The starting design was a 121-residue nanobody directed at ketohydroxyglutarate aldolase from Actinophytocola xanthii, though the target sequence may cover only one domain of that protein.

Target sequence: MERVTVTIEDGADFSTVVEALRRAGFTVAEPLETLGVVTGTVERDALASLSAVPGVSDVERQYEIQLPPPDAPVQ

Starting nanobody: QVQLQESGGGLVQPGGSLRLSCAASGRLFSVLGESWFRQAPGKEREFVAVAKVKTGRIFYADSVQGRFTVSRDDAKNTVYLQMNSLKPEDTAVYYCAITTLYDGLHFKYYWGQGTQVTVSA

Here is the predicted structure of the unmutated complex.
């Protein structure tokens, strides 16, 4: 499973595009309609299908190092 | 950690102008948006403007469209809100906020302390 951030075009119907993403194999983690962004996971084989969904502006894989929680022990 | 500091508020006559600044200190990663909100006494906090980092698009609330402009000075790591043609209904505490993606899946918000803007004759 790949973690991805999907950017939805400003003029598109956010909820409609998110549902189309789900039908293409996208599992939603968190939507943020104000910024036109939804995060989630998808099988690597279906990753290209997300870009083909009408209303999708960009699909970005999350392979960068994430900030740890502030209180997490480090060892 | 990350801290946001607004400045530039004050008392101004109707039709006047102010420029608010929001300076960020500390390191920010995966910034998705830089926003302004406001809260008048007795009212809920309301959206004013957002700069969407990925696309560069700026979106304004209908009540401020054409009068307010967001800009950024990257060298100073500062976001500005230029407020023109101010009206008494613009009176509020103005807050800046930054939205980040903290674990690749979930959003985190950082808020400033607020700066008072008062528009009265």
């Amino acid at each position: 499973m790949e973690r991805v951030t999907v950017t939805i075009e400003d003029g598109a119907d956010f909820s409609t595009v998110v549902e189309a993403l789900r039908r293409a194999g996208f599992t939603v983690a968190e939507p943020l309609e104000t910024l036109g962004v939804v995060t989630g996971t998808v099988e690597r084989d279906a990753l290209a299908s997300l870009s083909a969904v009408p209303g999708v502006s960009d699909v970005e894989r999350q392979y960068e190092i994430q900030l740890p929680p502030p209180d997490a022990p480090v060892q | 950690q990350v801290q946001l500091q607004e400045s530039g508020g004050g008392l101004v006559q109707p039709g006047g102008s102010l420029r608010l600044s929001c300076a960020a200190s500390g390191r920010l990663f995966s910034v998705l948006g830089e926003s302004w909100f406001r809260q008048a006494p007795g009212k809920e906090r309301e959206f004013v403007a957002v700069a969407k980092v990925k696309t560069g698009r700026i979106f304004y609330a209908d009540s401020v469209q054409g009068r307010f402009t967001v800009s950024r000075d990257d060298a100073k790591n500062t976001v500005y809100l230029q407020m023109n043609s101010l009206k008494p209904e613009d009176t509020a505490v103005y807050y800046c906020a930054i939205t980040t993606l903290y674990d690749g899946l979930h959003f985190k918000y950082y808020w400033g302390q607020g700066t008072q803007v008062t528009v009265s004759a």

All structures and binding effects here were predicted from computer-built complexes, and none was measured. Residues are numbered sequentially along each chain, not by an antibody scheme.

The nanobody laid CDR3 against the target's strands. Its Leu105 and Phe107 made backbone hydrogen bonds to target Thr39 and Glu30, respectively, and packed against the surrounding surface. CDR2 supplied positive charge: Lys52 and Arg57 formed salt bridges with target Asp10, and Lys54 with target Asp58 and Glu60. In CDR1, Phe29 rested on target Leu67.

## Round 1: Lys52→Arg

Introducing Lys52→Arg into CDR2 left the predicted affinity about the same. Arginine kept lysine's salt bridge to target Asp10 and its packing against target Leu35. It added a hydrogen bond to the Leu35 backbone, and binder Phe59 came against Asp10. The extra contacts brought no clear benefit, so the starting design stayed.

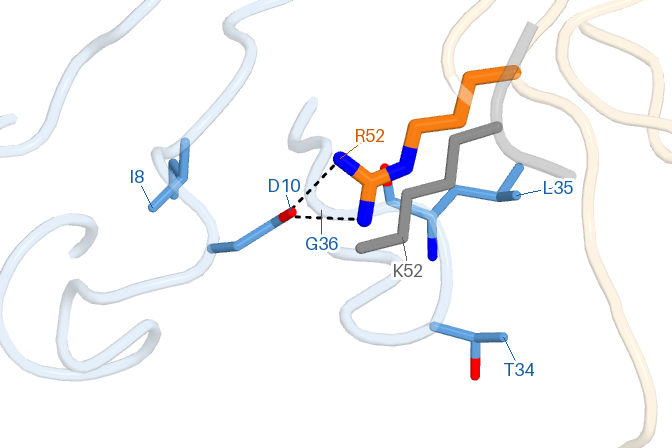
Lys52→Arg, with the old side chain in gray, the new one in orange and target residues including Asp10, Thr34 and Leu35 in blue. The close-ups each come from a single predicted structure, whose polar contacts are dashed; the text counts only contacts that most of the models share.

## Round 2: Leu32→Ile/Phe107→Leu

The pair Leu32→Ile/Phe107→Leu gave what was probably a worse binder, according to the prediction. Binder Leu32 in CDR1 had only grazed target Leu35, whereas Phe107 in CDR3 had covered target Glu30, Leu32, Val37 and Thr39. The mutant could not be placed reliably. Losing the ring seems the likelier cause, but this round did not separate the mutations.

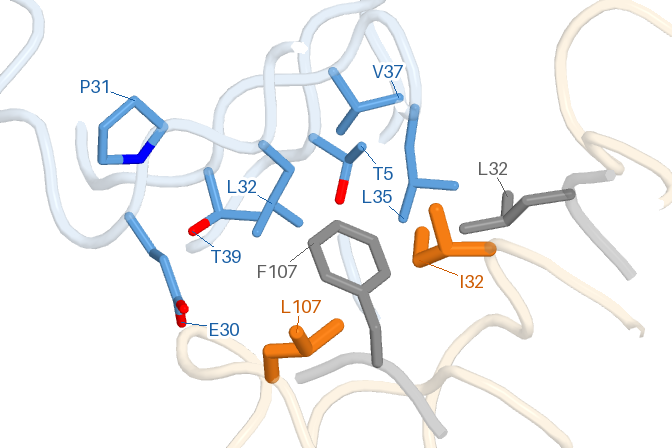
Leu32→Ile/Phe107→Leu, shown with target residues including Glu30, Leu32, Leu35, Val37 and Thr39.

## Round 3: Lys52→Arg/Asp103→Glu

Lys52→Arg/Asp103→Glu, compared with the starting design, was predicted to enhance affinity, and both mutations were carried forward. Arg52 retained the contacts with target Asp10 and Leu35 and hydrogen-bonded to the backbone of target Glu33 and Thr34, in a short helix. In CDR3, Asp103 had made a backbone hydrogen bond to target Arg3, but Glu103 had no lasting contact. Binder Arg57 and Phe59 also gained packing against Asp10.

Arginine can donate several hydrogen bonds at once, which suits a site with both a carboxylate and backbone carbonyls. Yet it had been neutral alone, so Glu103 presumably contributed, by itself or in combination, in a way its own contacts do not explain.

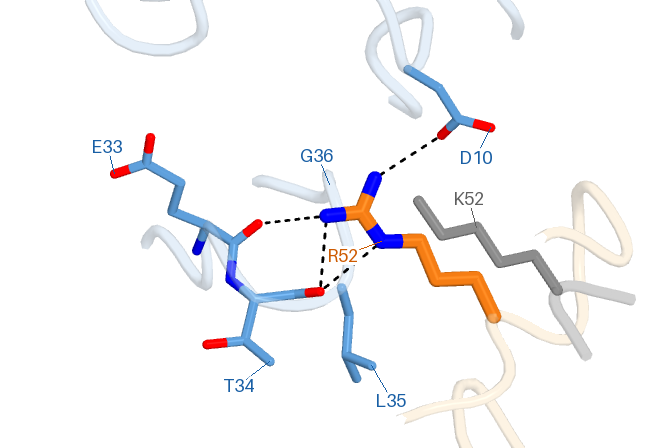
Lys52→Arg beside target Asp10, Glu33, Thr34, Leu35 and Gly36.

## Round 4: Leu105→Val

When Leu105→Val was introduced into the best design so far, modelled binding weakened. Both side chains at this CDR3 position touched target Arg3, Ala29, Thr39 and Gly40, and the backbone hydrogen bond to Thr39 survived. The unchanged contacts leave the loss unexplained, although the shorter, beta-branched valine may have filled the space less well.

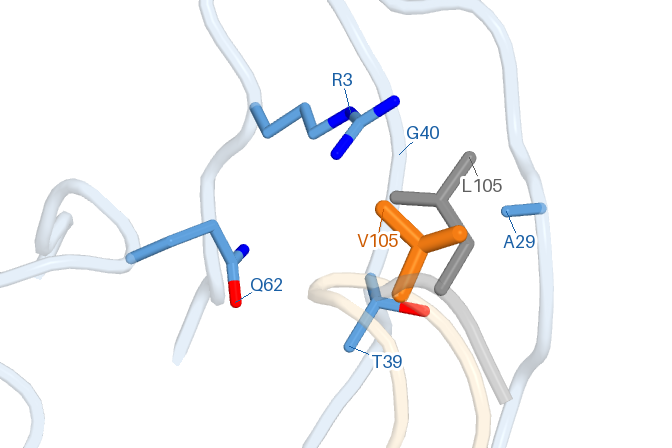
Leu105→Val near target Arg3, Ala29, Thr39 and Gly40, with the old binder laid onto the new pose.

## Round 5: Leu105→Glu/Tyr110→Phe

Versus the best design so far, Leu105→Glu/Tyr110→Phe was predicted to bind far worse. No dependable pose emerged for this CDR3 pair. Leu105 had been nestled against target Ala29, Gly40 and their neighbours, while Tyr110 had made no consistent contact. Burying a charge where leucine had packed is a plausible cause, though a contribution from Phe110 cannot be excluded.

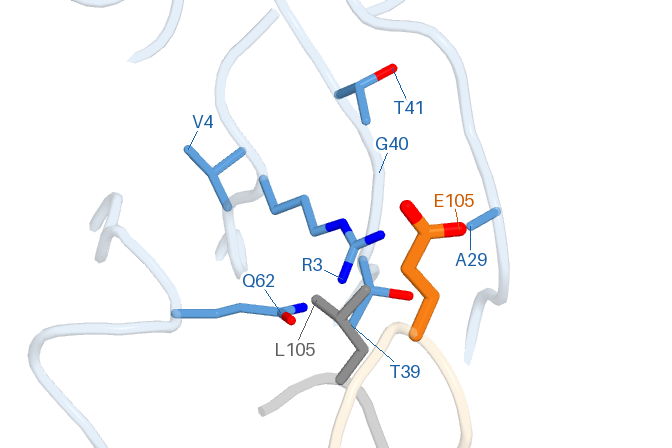
Leu105→Glu among target residues including Arg3, Ala29, Thr39 and Gly40.

## Round 6: Leu32→Tyr

Introducing Leu32→Tyr into CDR1 increased the predicted affinity, and the mutation was kept. The leucine had only brushed target Leu35 and Val37. Tyrosine packed against target Thr5 and Glu60 and hydrogen-bonded to Glu60. Its greater reach apparently put an underused position to work, with a ring to lie on the strands and a hydroxyl suited to the carboxylate.

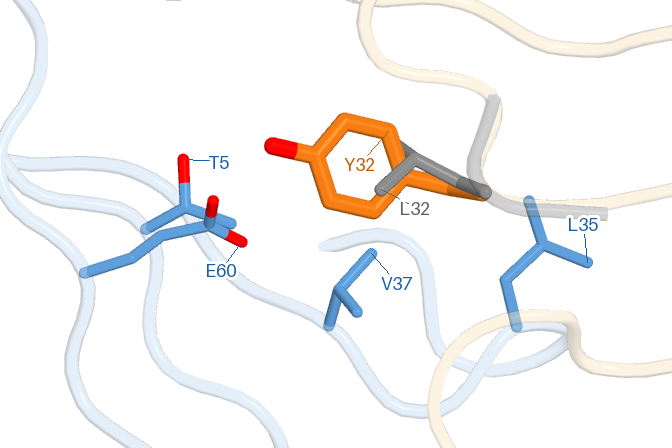
Leu32→Tyr with target Thr5, Leu35, Val37 and Glu60.

## Round 7: Arg57→Gly

Arg57→Gly came out of the calculation as probably a better binder and became the best design so far. By this stage, Arg57 in CDR2 merely packed against target Asp10, without its original salt bridge. Glycine hardly touched Asp10, while binder Lys54 gained packing on target Thr7. Removing a long side chain, or freeing the backbone, may have let the loop settle more comfortably.

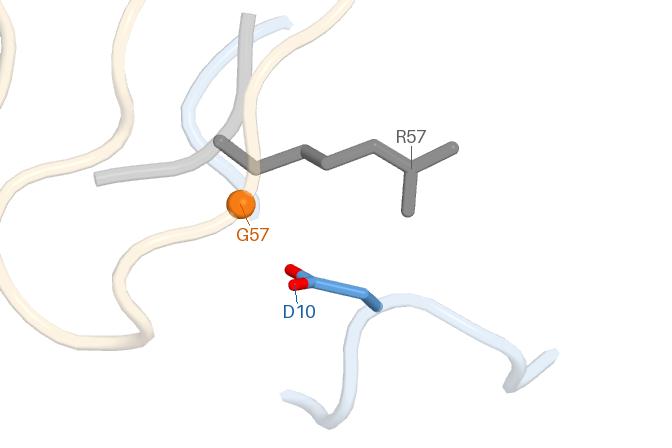
Arg57→Gly next to target Asp10.

## Round 8: Lys54→Arg

Lys54→Arg, compared with the best design so far, was predicted to preserve affinity and was not adopted. Arginine maintained this CDR2 position's salt bridge to target Glu60 but lost the packing on target Thr7. That suggests either positive side chain could serve here.

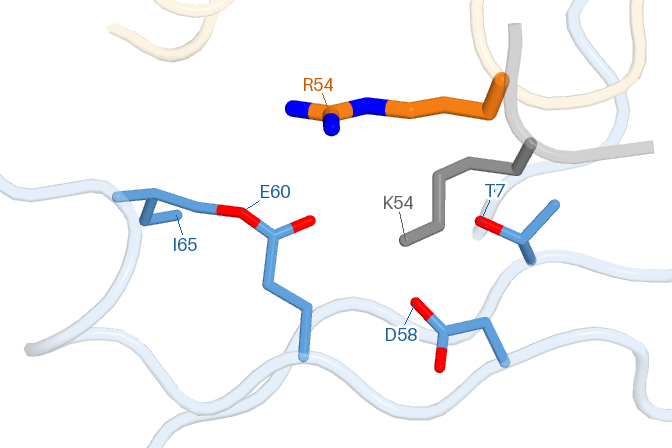
Lys54→Arg with target Thr7, Asp58, Glu60 and Ile65.

## Round 9: Leu105→Tyr

When Leu105→Tyr went into the best design so far, predicted binding was weakened. Tyrosine kept the backbone hydrogen bond to target Thr39 and the packing on Arg3 and Ala29, but lay against target Thr41 instead of Thr39 and Gly40. With both a smaller and a larger replacement faring worse, the site seemed to prefer leucine's particular size and shape.

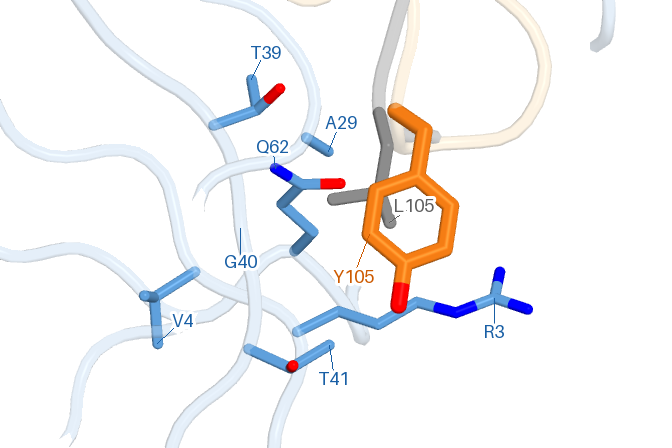
Leu105→Tyr among target residues including Arg3, Ala29, Thr39, Gly40 and Thr41.

## Round 10: Phe29→Ser/Lys54→Arg

Versus the best design so far, Phe29→Ser/Lys54→Arg was expected to bind about equally well. Phe29 in CDR1 now only skimmed target Pro70, and serine made no stable contact. Arg54 held both of lysine's interactions, with target Thr7 and Glu60, and binder Tyr109 gained packing on target Leu32. Little of value appeared to change, and neither mutation was kept.

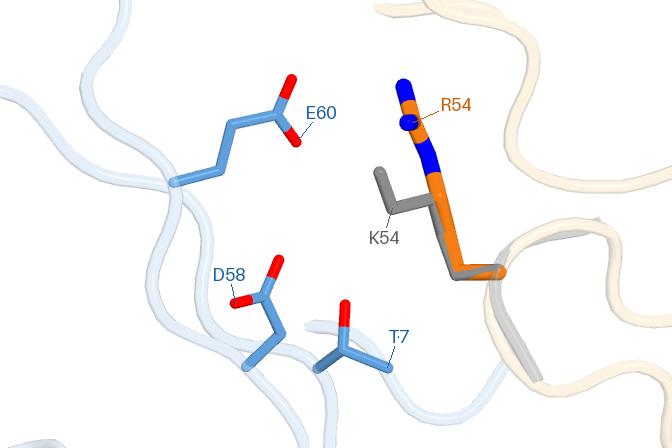
Lys54→Arg beside target Thr7, Asp58 and Glu60.

## Round 11: Tyr102→Ser

Introducing Tyr102→Ser left the computed affinity essentially unchanged. Neither residue held a persistent contact with the target, so this ring seemed dispensable despite its place in CDR3.

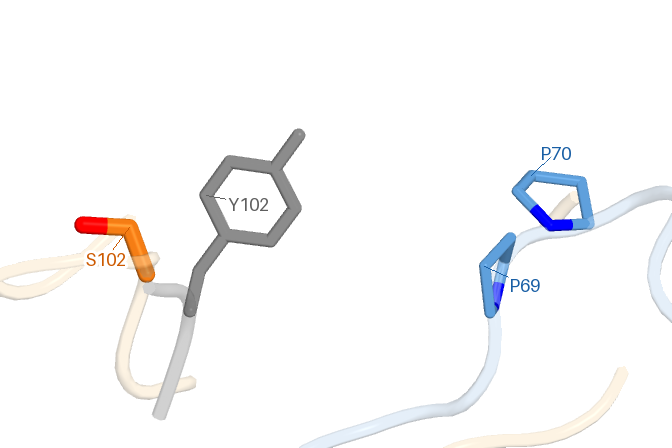
Tyr102→Ser with target Pro69 and Pro70.

## Round 12: Tyr109→Phe

Tyr109→Phe was probably a neutral change, going by the prediction. Removing the hydroxyl turned this CDR3 residue's glancing touch on target Leu32 into proper packing. The nonpolar pairing made chemical sense but apparently added too little to matter, and tyrosine stayed.

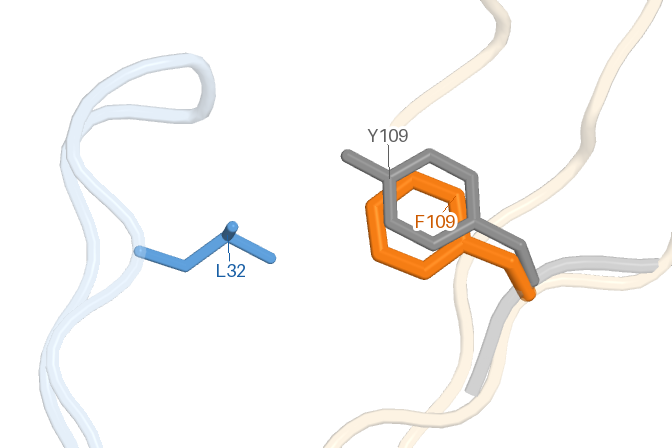
Tyr109→Phe next to target Leu32.

## Round 13: Phe107→Leu

Phe107→Leu, compared with the best design so far, was predicted to reduce affinity. Leucine preserved the backbone hydrogen bond to target Glu30 and still met target Leu32 and Thr39, but it no longer packed against Glu30 or Val37. Neighbouring binder His106 also lost its hydrogen bond to Glu30.

This isolated one of the round 2 mutations and showed that it was unfavourable by itself. Being hydrophobic was evidently not enough, and the broad ring was probably needed to span the patch.

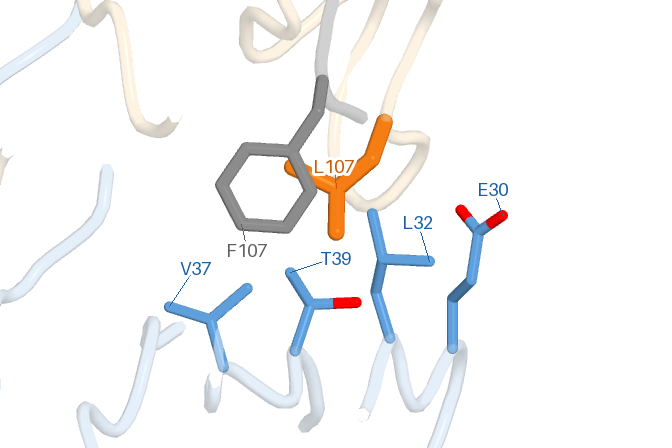
Phe107→Leu with target Glu30, Leu32, Val37 and Thr39.

## Round 14: Tyr109→Asp

When Tyr109→Asp was introduced, modelled binding was left about where it had been. The faint contact with target Leu32 disappeared and the binder shifted its pose. Since neither tightening nor removing that contact made a clear difference, position 109 looked peripheral.

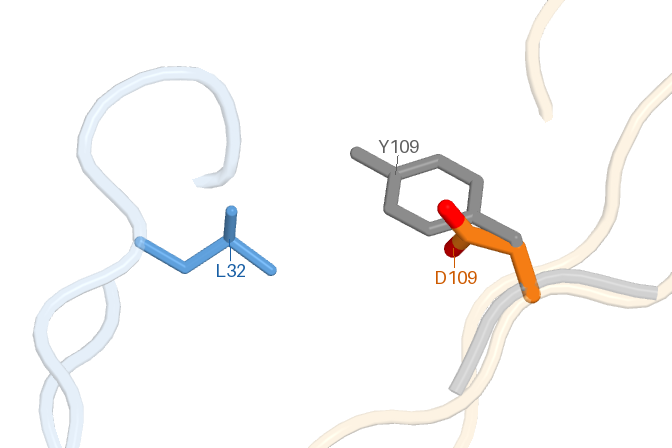
Tyr109→Asp next to target Leu32.

## Round 15: Glu34→Ala

Versus the best design so far, Glu34→Ala was predicted to bind about as well. This CDR1 position did not engage the target steadily with either side chain, which may be why removing its charge had little effect.

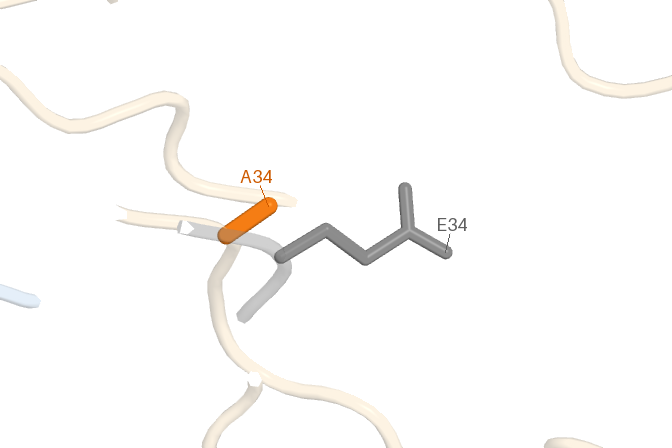
Glu34→Ala, with no target residue close enough to be drawn.

## Round 16: Thr55→Leu

Introducing Thr55→Leu into CDR2 decreased the predicted affinity. Threonine had packed against target Asp10 and hydrogen-bonded to it. Leucine, which has no hydroxyl, lay on target Thr7 instead, and the pose moved. Binder Arg52 lost its hydrogen bonds to the backbone of target Glu33 and Thr34, and binder Phe59 came off Asp10.

There were gains too: binder Tyr32 hydrogen-bonded to target Thr5, and binder Lys54 packed against target Val37. These apparently did not make up for disrupting the polar network around Asp10.

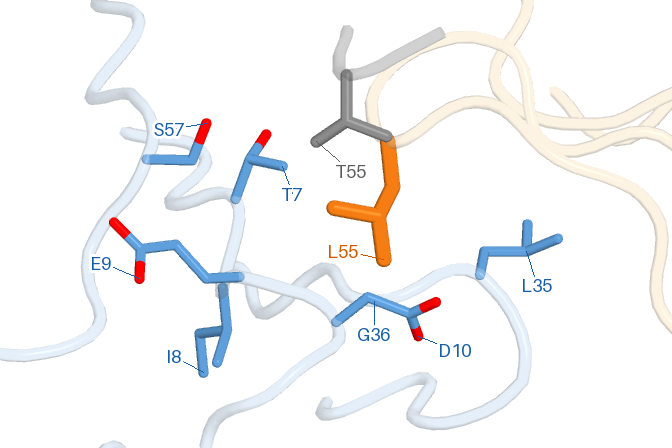
Thr55→Leu among target residues including Thr7, Asp10 and Leu35.

## Round 17: Tyr102→Leu/Phe107→Asn

The prediction marked Tyr102→Leu/Phe107→Asn as probably a far worse binder. Position 102 remained without a regular contact. Asn107 kept the backbone hydrogen bond to target Glu30 and packing on target Glu30 and Leu32, but lost Val37 and Thr39. Binder Leu101 picked up target Thr39, while binder Lys54 left target Thr7.

A small polar amide is a poor substitute for a ring on this largely nonpolar patch. Rounds 11 and 13 point to position 107 as the main cause, although Tyr102→Leu was not tested alone.

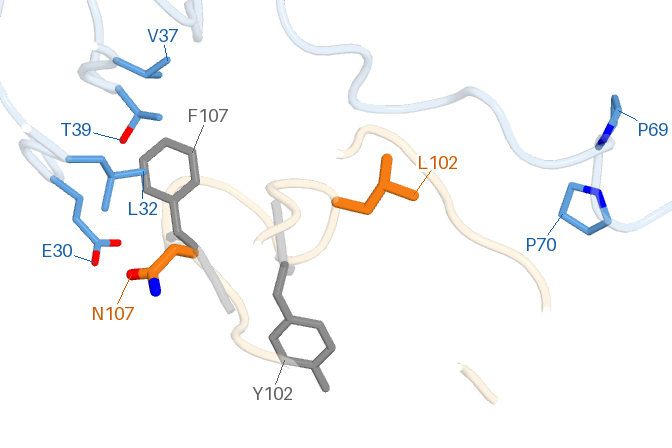
Tyr102→Leu/Phe107→Asn with target Glu30, Leu32, Val37, Thr39, Pro69 and Pro70.

## Round 18: Phe29→Gln

Phe29→Gln, compared with the best design so far, was predicted to leave affinity about the same. The ring's marginal touch on target Pro70 was lost and glutamine found no steady partner, again suggesting that this CDR1 side chain contributed little.

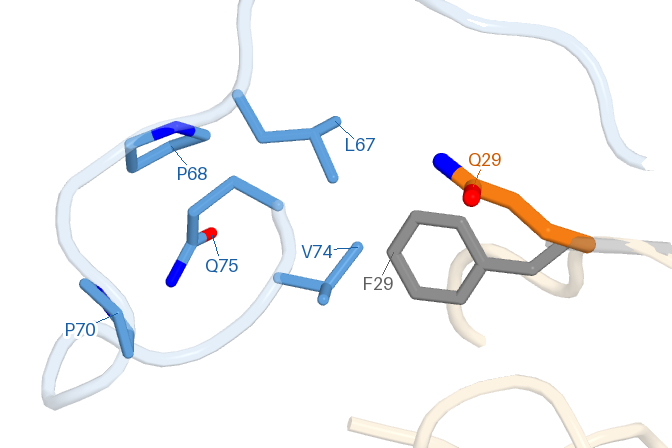
Phe29→Gln near target residues including Leu67, Pro68 and Pro70.

## Round 19: Phe29→Ser/Ser30→Asn

When Phe29→Ser/Ser30→Asn was introduced into CDR1, computed binding was essentially unchanged. Ser29 gave up the slight contact with target Pro70, and position 30 had no firm contact before or after. This stretch seemed to lie outside the working interface, and the pair was not kept.

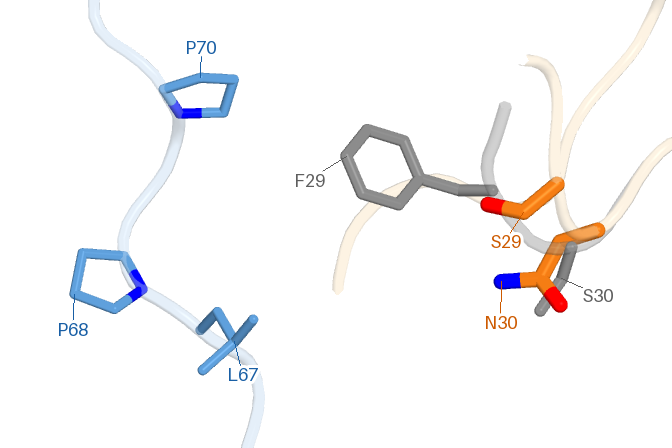
Phe29→Ser/Ser30→Asn with target Leu67, Pro68 and Pro70.

## The resulting design

The best design overall came from round 7 and carried Leu32→Tyr/Lys52→Arg/Arg57→Gly/Asp103→Glu. It was predicted to bind far better than the start, and its interface was modelled with confidence.

Final nanobody: QVQLQESGGGLVQPGGSLRLSCAASGRLFSVYGESWFRQAPGKEREFVAVARVKTGGIFYADSVQGRFTVSRDDAKNTVYLQMNSLKPEDTAVYYCAITTLYEGLHFKYYWGQGTQVTVSA

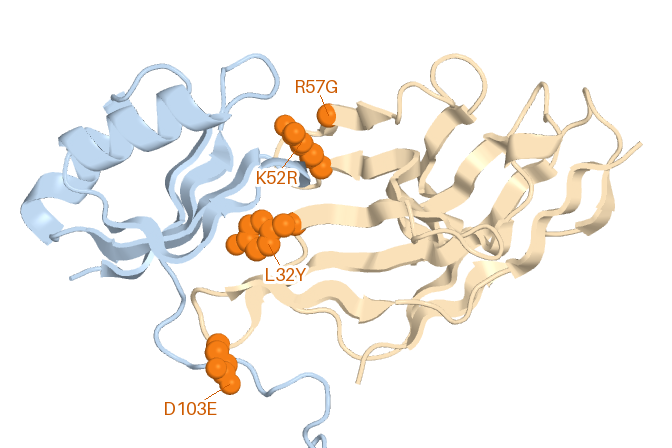
The whole final complex, with the target in pale blue, the binder in pale orange and the side chains that differ from the start as orange spheres.

The predictions favoured a binder whose CDR3 hydrogen-bonds through its backbone to the target's strands and presents two well-fitted hydrophobic side chains. These were leucine at 105, against target Arg3, Ala29, Thr39 and Gly40, and phenylalanine at 107, across target Glu30, Leu32, Val37 and Thr39. Binder Gly104 and His106 added hydrogen bonds to target Gln62 and Glu30, though neither was varied.

Around target Asp10, the favoured binder arrangement was a small hydrogen-bonding threonine at 55, packing from Phe59, glycine in place of arginine at 57, and arginine at 52, whose gain appeared only alongside Glu103. Target Glu60 was best served by tyrosine at binder position 32 and either lysine or arginine at 54.

The changes to avoid, by these predictions, were shrinking, enlarging or charging Leu105, replacing the ring of Phe107 with a smaller side chain, and putting a bulkier nonpolar residue at 55. Binder positions 29, 30, 34, 102 and 109 tolerated change but offered no predicted gain.